Antibody variants against an HTH arsR-type domain-containing protein

Our target is an HTH arsR-type domain-containing protein from the Terrabacteria group: MTRPTGDDLVEVLAALANPLRLRIVATLAGGRDYVSHLAREIGISRPLLHMHLQRLEAAGLVVGTLELSADGKAMKYYEVAEFDVRLTASTLAEAAQTLTDPEKGPGRKERS

We start from this antibody Fv, numbered sequentially along each chain: VH: QITLKESGPTLVKPTQTLTLTCTVSGFSVSTSIVHWIRQPPGKALEWLGVINDEGLKFYNAAFMSRLTITKDNSKNQVVLTMNNMDPVDTATYYCARDFLGKVYFDYWGQGTLVTVSS VL: DIQMTQSPSSLSASVGDRVTITCKASQDIYDELAWYQQKPGKAPKLLIYDASTRFTGVPDRFSGSGYGTDFTFTISSLQPEDIATYFCQQADGNPATFGQGTKLEIK

Structure prediction before any mutation:
Amino acid sequence: MTRPTGDDLVEVLAALANPLRLRIVATLAGGRDYVSHLAREIGISRPLLHMHLQRLEAAGLVVGTLELSADGKAMKYYEVAEFDVRLTASTLAEAAQTLTDPEKGPGRKERS
Amino acid sequence: QITLKESGPTLVKPTQTLTLTCTVSGFSVSTSIVHWIRQPPGKALEWLGVINDEGLKFYNAAFMSRLTITKDNSKNQVVLTMNNMDPVDTATYYCARDFLGKVYFDYWGQGTLVTVSS
Amino acid sequence: DIQMTQSPSSLSASVGDRVTITCKASQDIYDELAWYQQKPGKAPKLLIYDASTRFTGVPDRFSGSGYGTDFTFTISSLQPEDIATYFCQQADGNPATFGQGTKLEIK
């Protein structure tokens, strides 16, 4: 992800507007990790870590995969997704052109 | 003084939707994490789900298809909605405040008994 | 789900006795365990978290120990006001799960 739509950009920014989620992404940038170890590294419980991971994954910032250990146990791993989003006044103006209107009033014109 | 109080119907018919409200005082739901937990008669407590300060939710997989947790920051309330109630859902329902983000529960409501019966 | 097996299910002891209750987890939960006290008709109270740390205001006669799968809760000298049900809860797994409880009575 390098040039998100306006709606996707809002989702990315909302997902990153939390210090804990920044720490999660930073930790995973150092290498992929399984959920129970990551929760202990961050200092929160697994259910609360799952909330944050779901928010990050929905924004396309992390990816979770199930893997089998050598003894056949399923382990959920997370890693950072491939993204490189540049924030400038120019890129924000471009992204804003693709925002969906939350509400359409009578007589609103579409630009063509 | 920190308090939580569950309110809602005490009798529900099978297939109906249960709605319970947790009203809190002495702290704000806008900056806290609140859980719902229930106890069927004579059985262990069961964790149902959680809503955090931002409104993010996470549910026990056993209930997630029929469970919704929401909140109203202005009323300082957390709401549990559970669809398609069955007699096995008869339990005392508690709301509880999270301690340290670790799914430990430092303050609980008194609980409300919900009976599901024809 | 992580199953918590608590024992005994009930216990009767005299004032001043040392009381011990155990919880066994079906898998490694490290130190992610809490102990609660619940009196009839009342809300549960958190006593111990992270297996061994007393919650604020909890008397020092209450203690916890353990790591991994085997956990112990101890009341060093039983008091009359300690009549209650005690239960453990693991916080490592998803979902969080609870022991069935131990009903403590005083002779």

Every structure here is modelled, and every effect on binding comes from a computed score rather than an experiment.

We begin with H:L56W, where H: marks the antibody's heavy chain, L: its light chain, and target residues go unprefixed. This CDR-H2 leucine rests against target M51 and R55. The variant scores far below the starting design, which remains the current lead. No reliable binding pose emerges, so we can only infer that tryptophan is too bulky here.

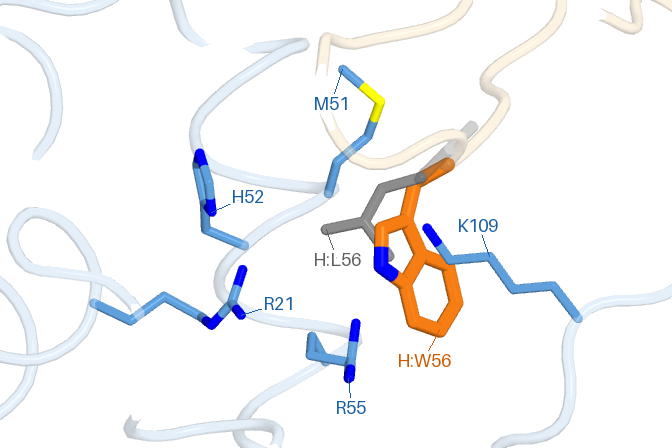
H:L56W near target M51, H52 and R55, with the old side chain gray, the new one orange and target residues blue. Only one of the repeated predictions is pictured each time, with dashes for its possible hydrogen bonds; a bond that most other predictions lack is treated as absent in the text.

Next comes L:E32G, in CDR-L1, where the glutamate only grazes target R40. This variant is a better predicted binder and becomes the current lead. Glycine makes no lasting target contact, so the contacts do not explain the gain. Perhaps the glutamate costs more to accommodate than its loose approach to the arginine repays.

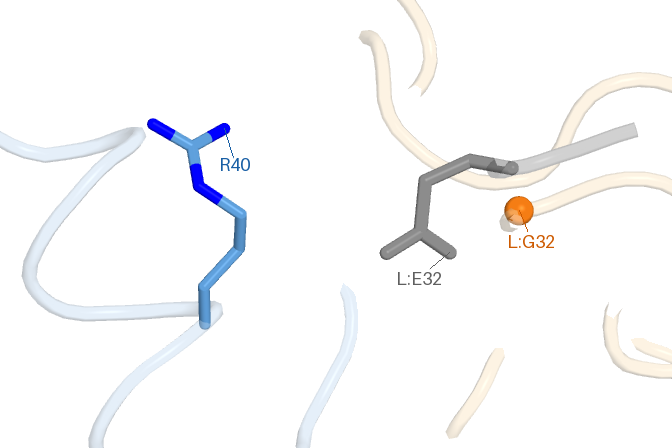
L:E32G beside target R40.

In CDR-H1, H:I33W replaces an isoleucine that sits against target L48. The result falls far below the current lead, and the antibody can no longer be placed with confidence. A compact hydrophobic side chain suits a leucine partner, while the much larger indole ring probably crowds it.

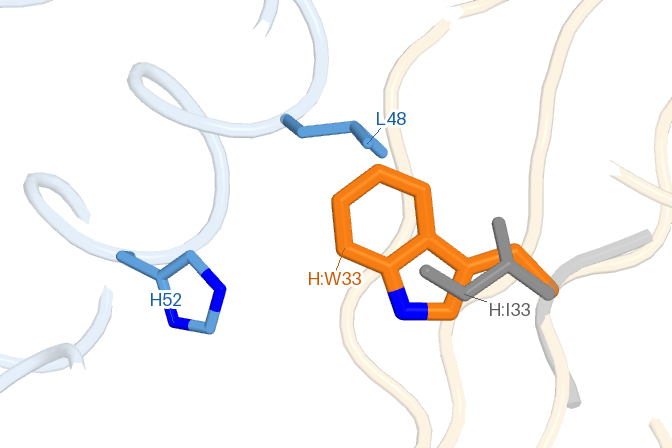
H:I33W laid onto the earlier design's pose, with target L48 and H52.

Now consider L:N94G. This CDR-L3 asparagine lies against target R46 and P47. We get a poorer predicted binder, so the asparagine stays. Glycine only skims those two residues, which suggests that the missing side chain supplies useful packing against the target helix.

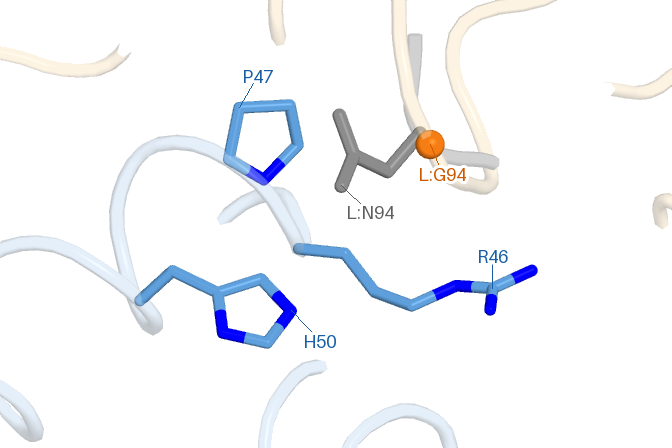
L:N94G with target R46, P47 and H50.

H:D98L takes us into CDR-H3, to an aspartate in marginal contact with target L48. The variant scores far below the current lead and has no dependable pose. Pairing leucine with leucine might sound attractive, but the aspartate may support the shape of its own loop. Its slight contact with the target cannot account for the loss.

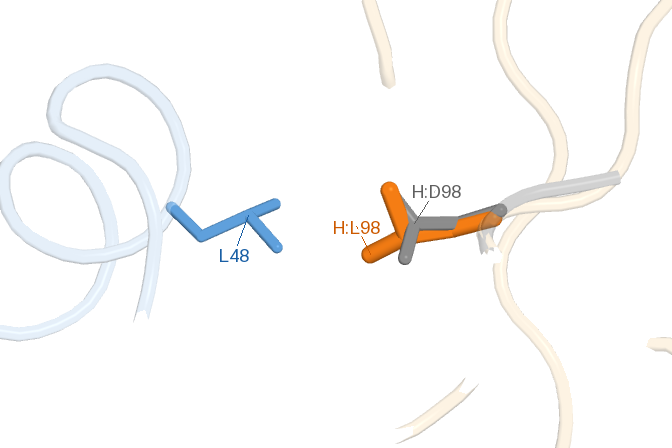
H:D98L overlaid on the earlier design's pose, beside target L48.

Further along that loop, H:G101Y changes a glycine whose backbone hydrogen-bonds to the backbone of target S45. This is a far poorer predicted binder. The model finds no convincing arrangement for the complex, possibly because a broad, rigid ring cannot fit where the two backbones approach so closely.

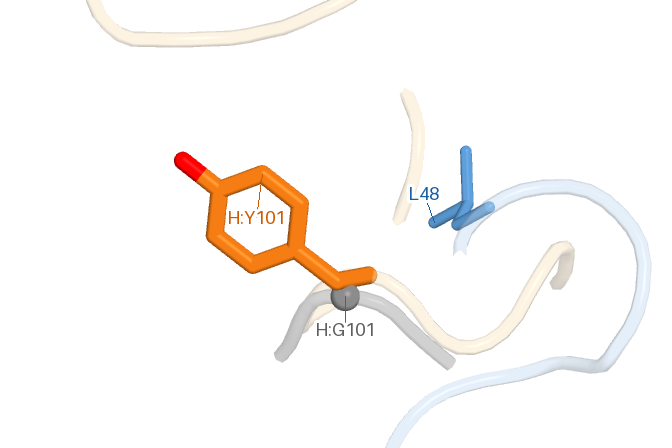
H:G101Y near target L48.

Back in CDR-L3, L:A96P replaces an alanine that has no consistent contact with the target. It scores above the current lead, and we carry it forward alongside L:E32G. The proline brushes target P47, while L:N94 gives up its packing on that residue. With so little new contact, the benefit may come from proline restraining the loop in a suitable shape.

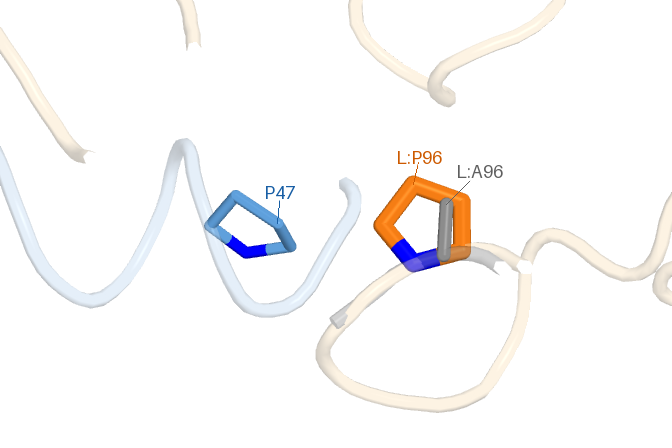
L:A96P next to target P47.

H:K102Q alters a CDR-H3 lysine that lightly touches target G43 and S45. The variant lands far below the current lead, without a trustworthy pose. Glutamine is still polar, but it is shorter and uncharged. Lysine's charge or reach may therefore matter, although its sparse contacts do not tell us how.

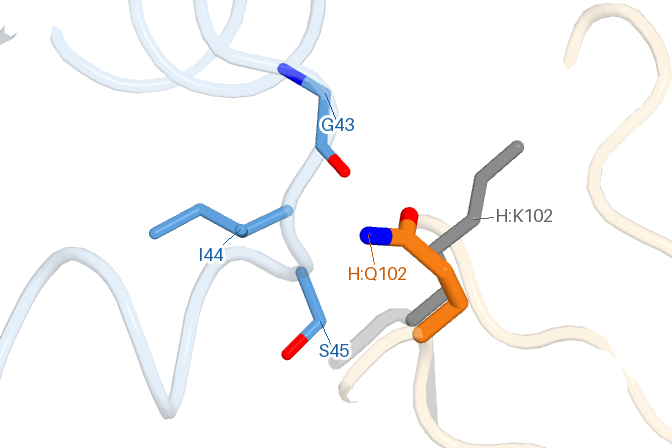
H:K102Q placed on the earlier design's pose, with target G43, I44 and S45.

With L:P96T, we revisit the proline at the edge of target P47. Threonine gives a poorer predicted binder, so proline is retained. The new residue holds no steady contact with the target, and the return of L:N94 packing on P47 does not compensate. Proline now outranks both alanine and threonine, which points to its ring, whether through rigidity or fit.

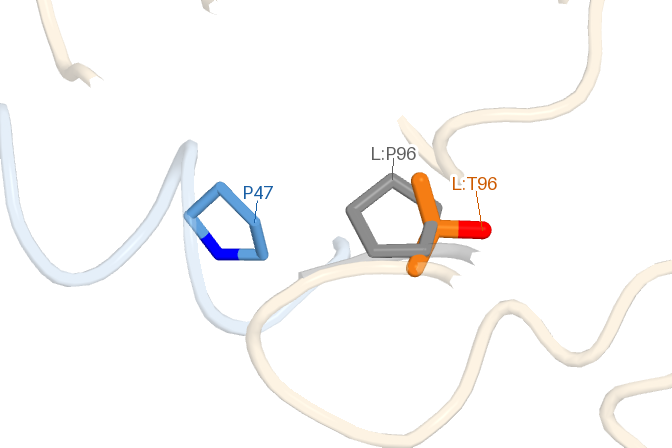
L:P96T beside target P47.

Then we have H:V103S, in CDR-H3. In the current lead, this valine presses against target S45. The variant scores far above that design and takes over as the current lead. Serine hydrogen-bonds to S45, and L:P96 now settles against P47, although L:D92 loses a backbone hydrogen bond to target R46. A small hydroxyl-bearing side chain probably matches the polar S45 better than valine does, and may let the neighbouring surfaces close up.

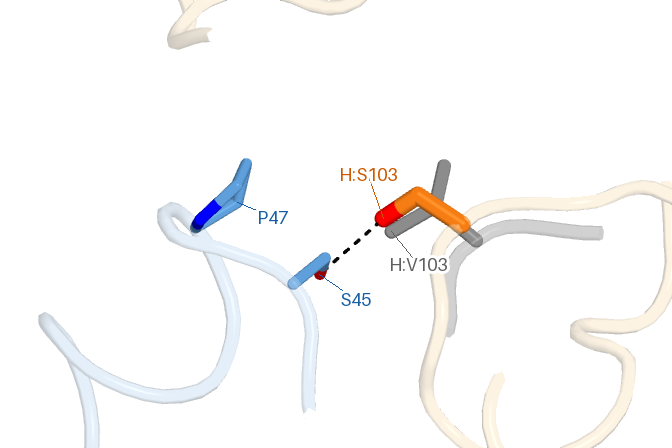
H:V103S with target S45 and P47.

Over in CDR-H2, H:E54Y replaces a glutamate that hydrogen-bonds to target N18 and forms a salt bridge with R21. The outcome is a far poorer predicted binder, whose placement on the target is uncertain. Tyrosine cannot supply the negative charge that complements the arginine, and its bulk may add to the problem.

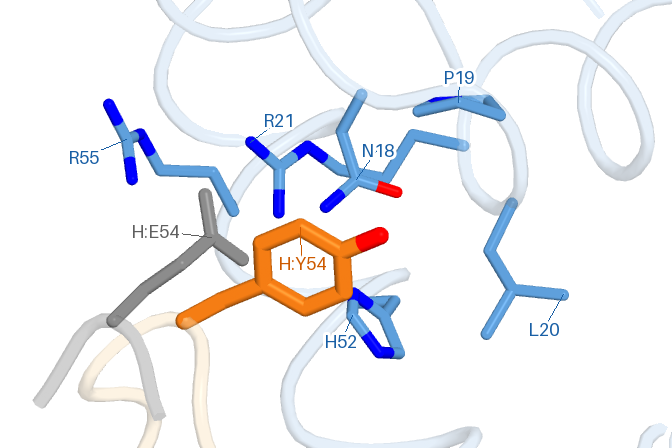
H:E54Y laid onto the earlier design's pose, near target N18, R21, H52 and R55.

H:G101K returns us to the glycine that pairs backbone to backbone with target S45. It scores about level with the current lead, which we keep. Lysine preserves the hydrogen bond and adds packing against target I44, for no clear gain. So glycine is not essential here, and a flexible chain can apparently find room where tyrosine's ring cannot.

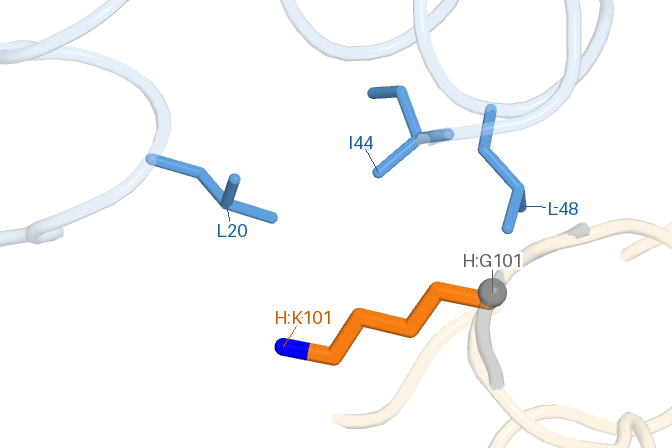
H:G101K among target L20, I44 and L48.

We now see H:I33W on the updated lead, where the isoleucine still lies against target L48. It is a far poorer predicted binder in this setting too. This time the tryptophan is modelled in contact with L48, but touching the same partner does not guarantee a good fit. Excess bulk remains a plausible reason for both results.

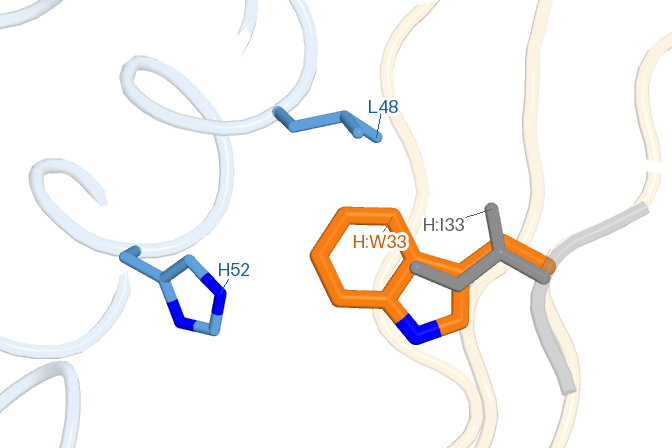
H:I33W with target L48 and H52.

H:E54S puts a small polar residue in place of the glutamate that engages target N18 and R21. The variant scores far below the current lead. Serine maintains neither interaction, and added packing of H:F58 on target M51 does not make up the difference. Since a large and a small neutral replacement both fare badly, the likeliest cause is loss of the carboxylate.

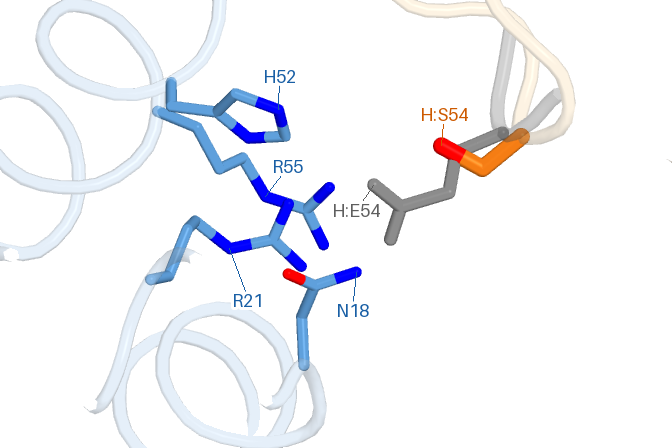
H:E54S near target N18, R21, H52 and R55.

In H:K102T, the lysine being replaced makes glancing contact with target G43, S45 and L48. This is a poorer predicted binder than the current lead. Threonine still grazes S45 and L48 but not G43, while H:F58 gains packing on target M51 and Q54. As with glutamine, we have given up length and positive charge, and either could be responsible.

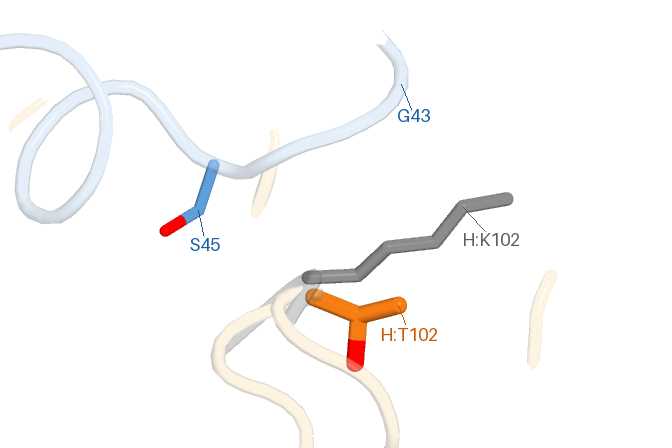
H:K102T beside target G43 and S45.

H:K57R exchanges one positive residue for another in CDR-H2, where the lysine just reaches target M51 and Q54. The score is essentially unchanged, and the current lead stands. Arginine makes the same faint contacts, suggesting a peripheral position that accepts either side chain.

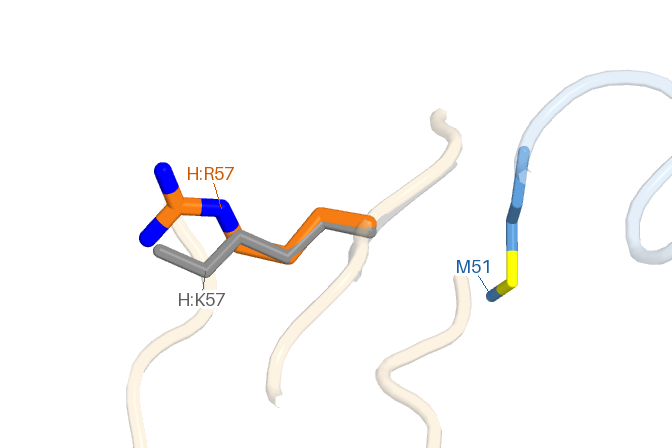
H:K57R next to target M51.

Turning to CDR-L3, L:G93E adds a side chain where glycine lightly meets target R46 and P47. The variant comes in far below the current lead. Yet the glutamate forms a salt bridge with R46, and H:F58 picks up packing on target M51, so the new contacts do not explain the loss. The loop may need glycine's small size or backbone freedom, or may tolerate another acid poorly beside L:D92.

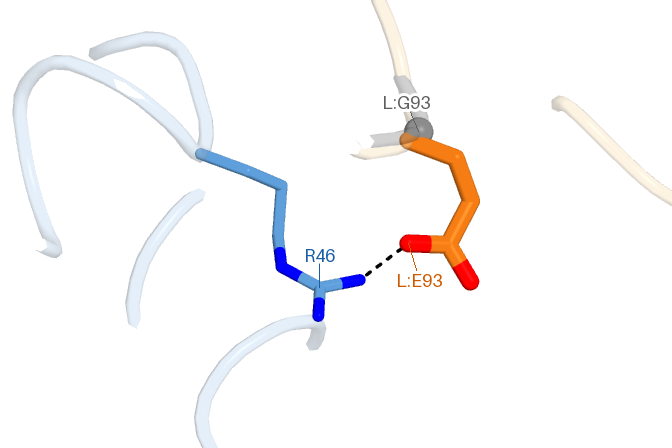
L:G93E with target R46.

The best design overall combines H:V103S/L:E32G/L:A96P. It is a far better predicted binder than the starting design, and its interface is modelled with confidence. Here is its sequence: VH: QITLKESGPTLVKPTQTLTLTCTVSGFSVSTSIVHWIRQPPGKALEWLGVINDEGLKFYNAAFMSRLTITKDNSKNQVVLTMNNMDPVDTATYYCARDFLGKSYFDYWGQGTLVTVSS VL: DIQMTQSPSSLSASVGDRVTITCKASQDIYDGLAWYQQKPGKAPKLLIYDASTRFTGVPDRFSGSGYGTDFTFTISSLQPEDIATYFCQQADGNPPTFGQGTKLEIK

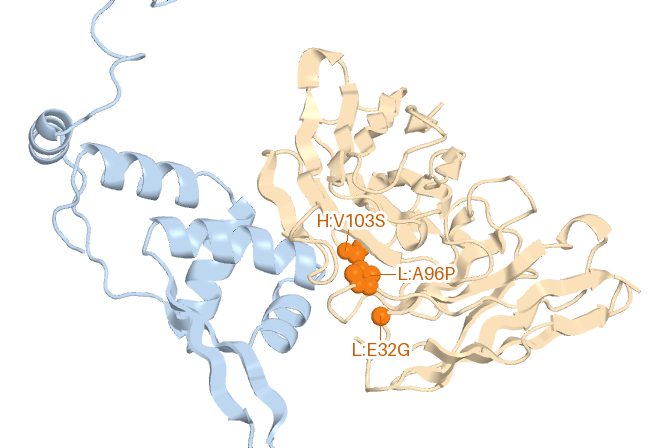
The whole final complex, with the target pale blue, the binder pale orange and side chains that differ from the start shown as orange spheres.

So what does this target want from a binder? Along the helix bearing P47, L48 and M51, the predictions favor closely fitted, largely hydrophobic packing. Medium-sized aliphatic side chains suit H:I33 against L48 and H:L56 against M51 and R55, and proline is preferred at L:P96 against P47. H:W47, H:V50, H:N52 and H:F58 complete this surface in the model, though no variant tests them.

Around that patch, the predictions favor specific polar partners: glutamate at H:E54 for target N18 and R21, and a small hydroxyl at H:S103 for S45, which also bonds to the backbone of H:G101. On the light chain, L:N94 supplies packing against target R46, while the untested L:Y30 and L:D92 offer R40 an aromatic ring and a negative charge. Residues with little direct contact matter too, and the preferred choices are H:D98, H:K102, L:G32 and L:G93.

The predictions argue against large aromatic replacements for H:I33, H:L56 or H:G101, and against the neutral replacements tried for H:E54, H:D98 and H:K102. They also caution us against judging a substitution by its new contacts alone, since even an added salt bridge can come with a far poorer predicted binder.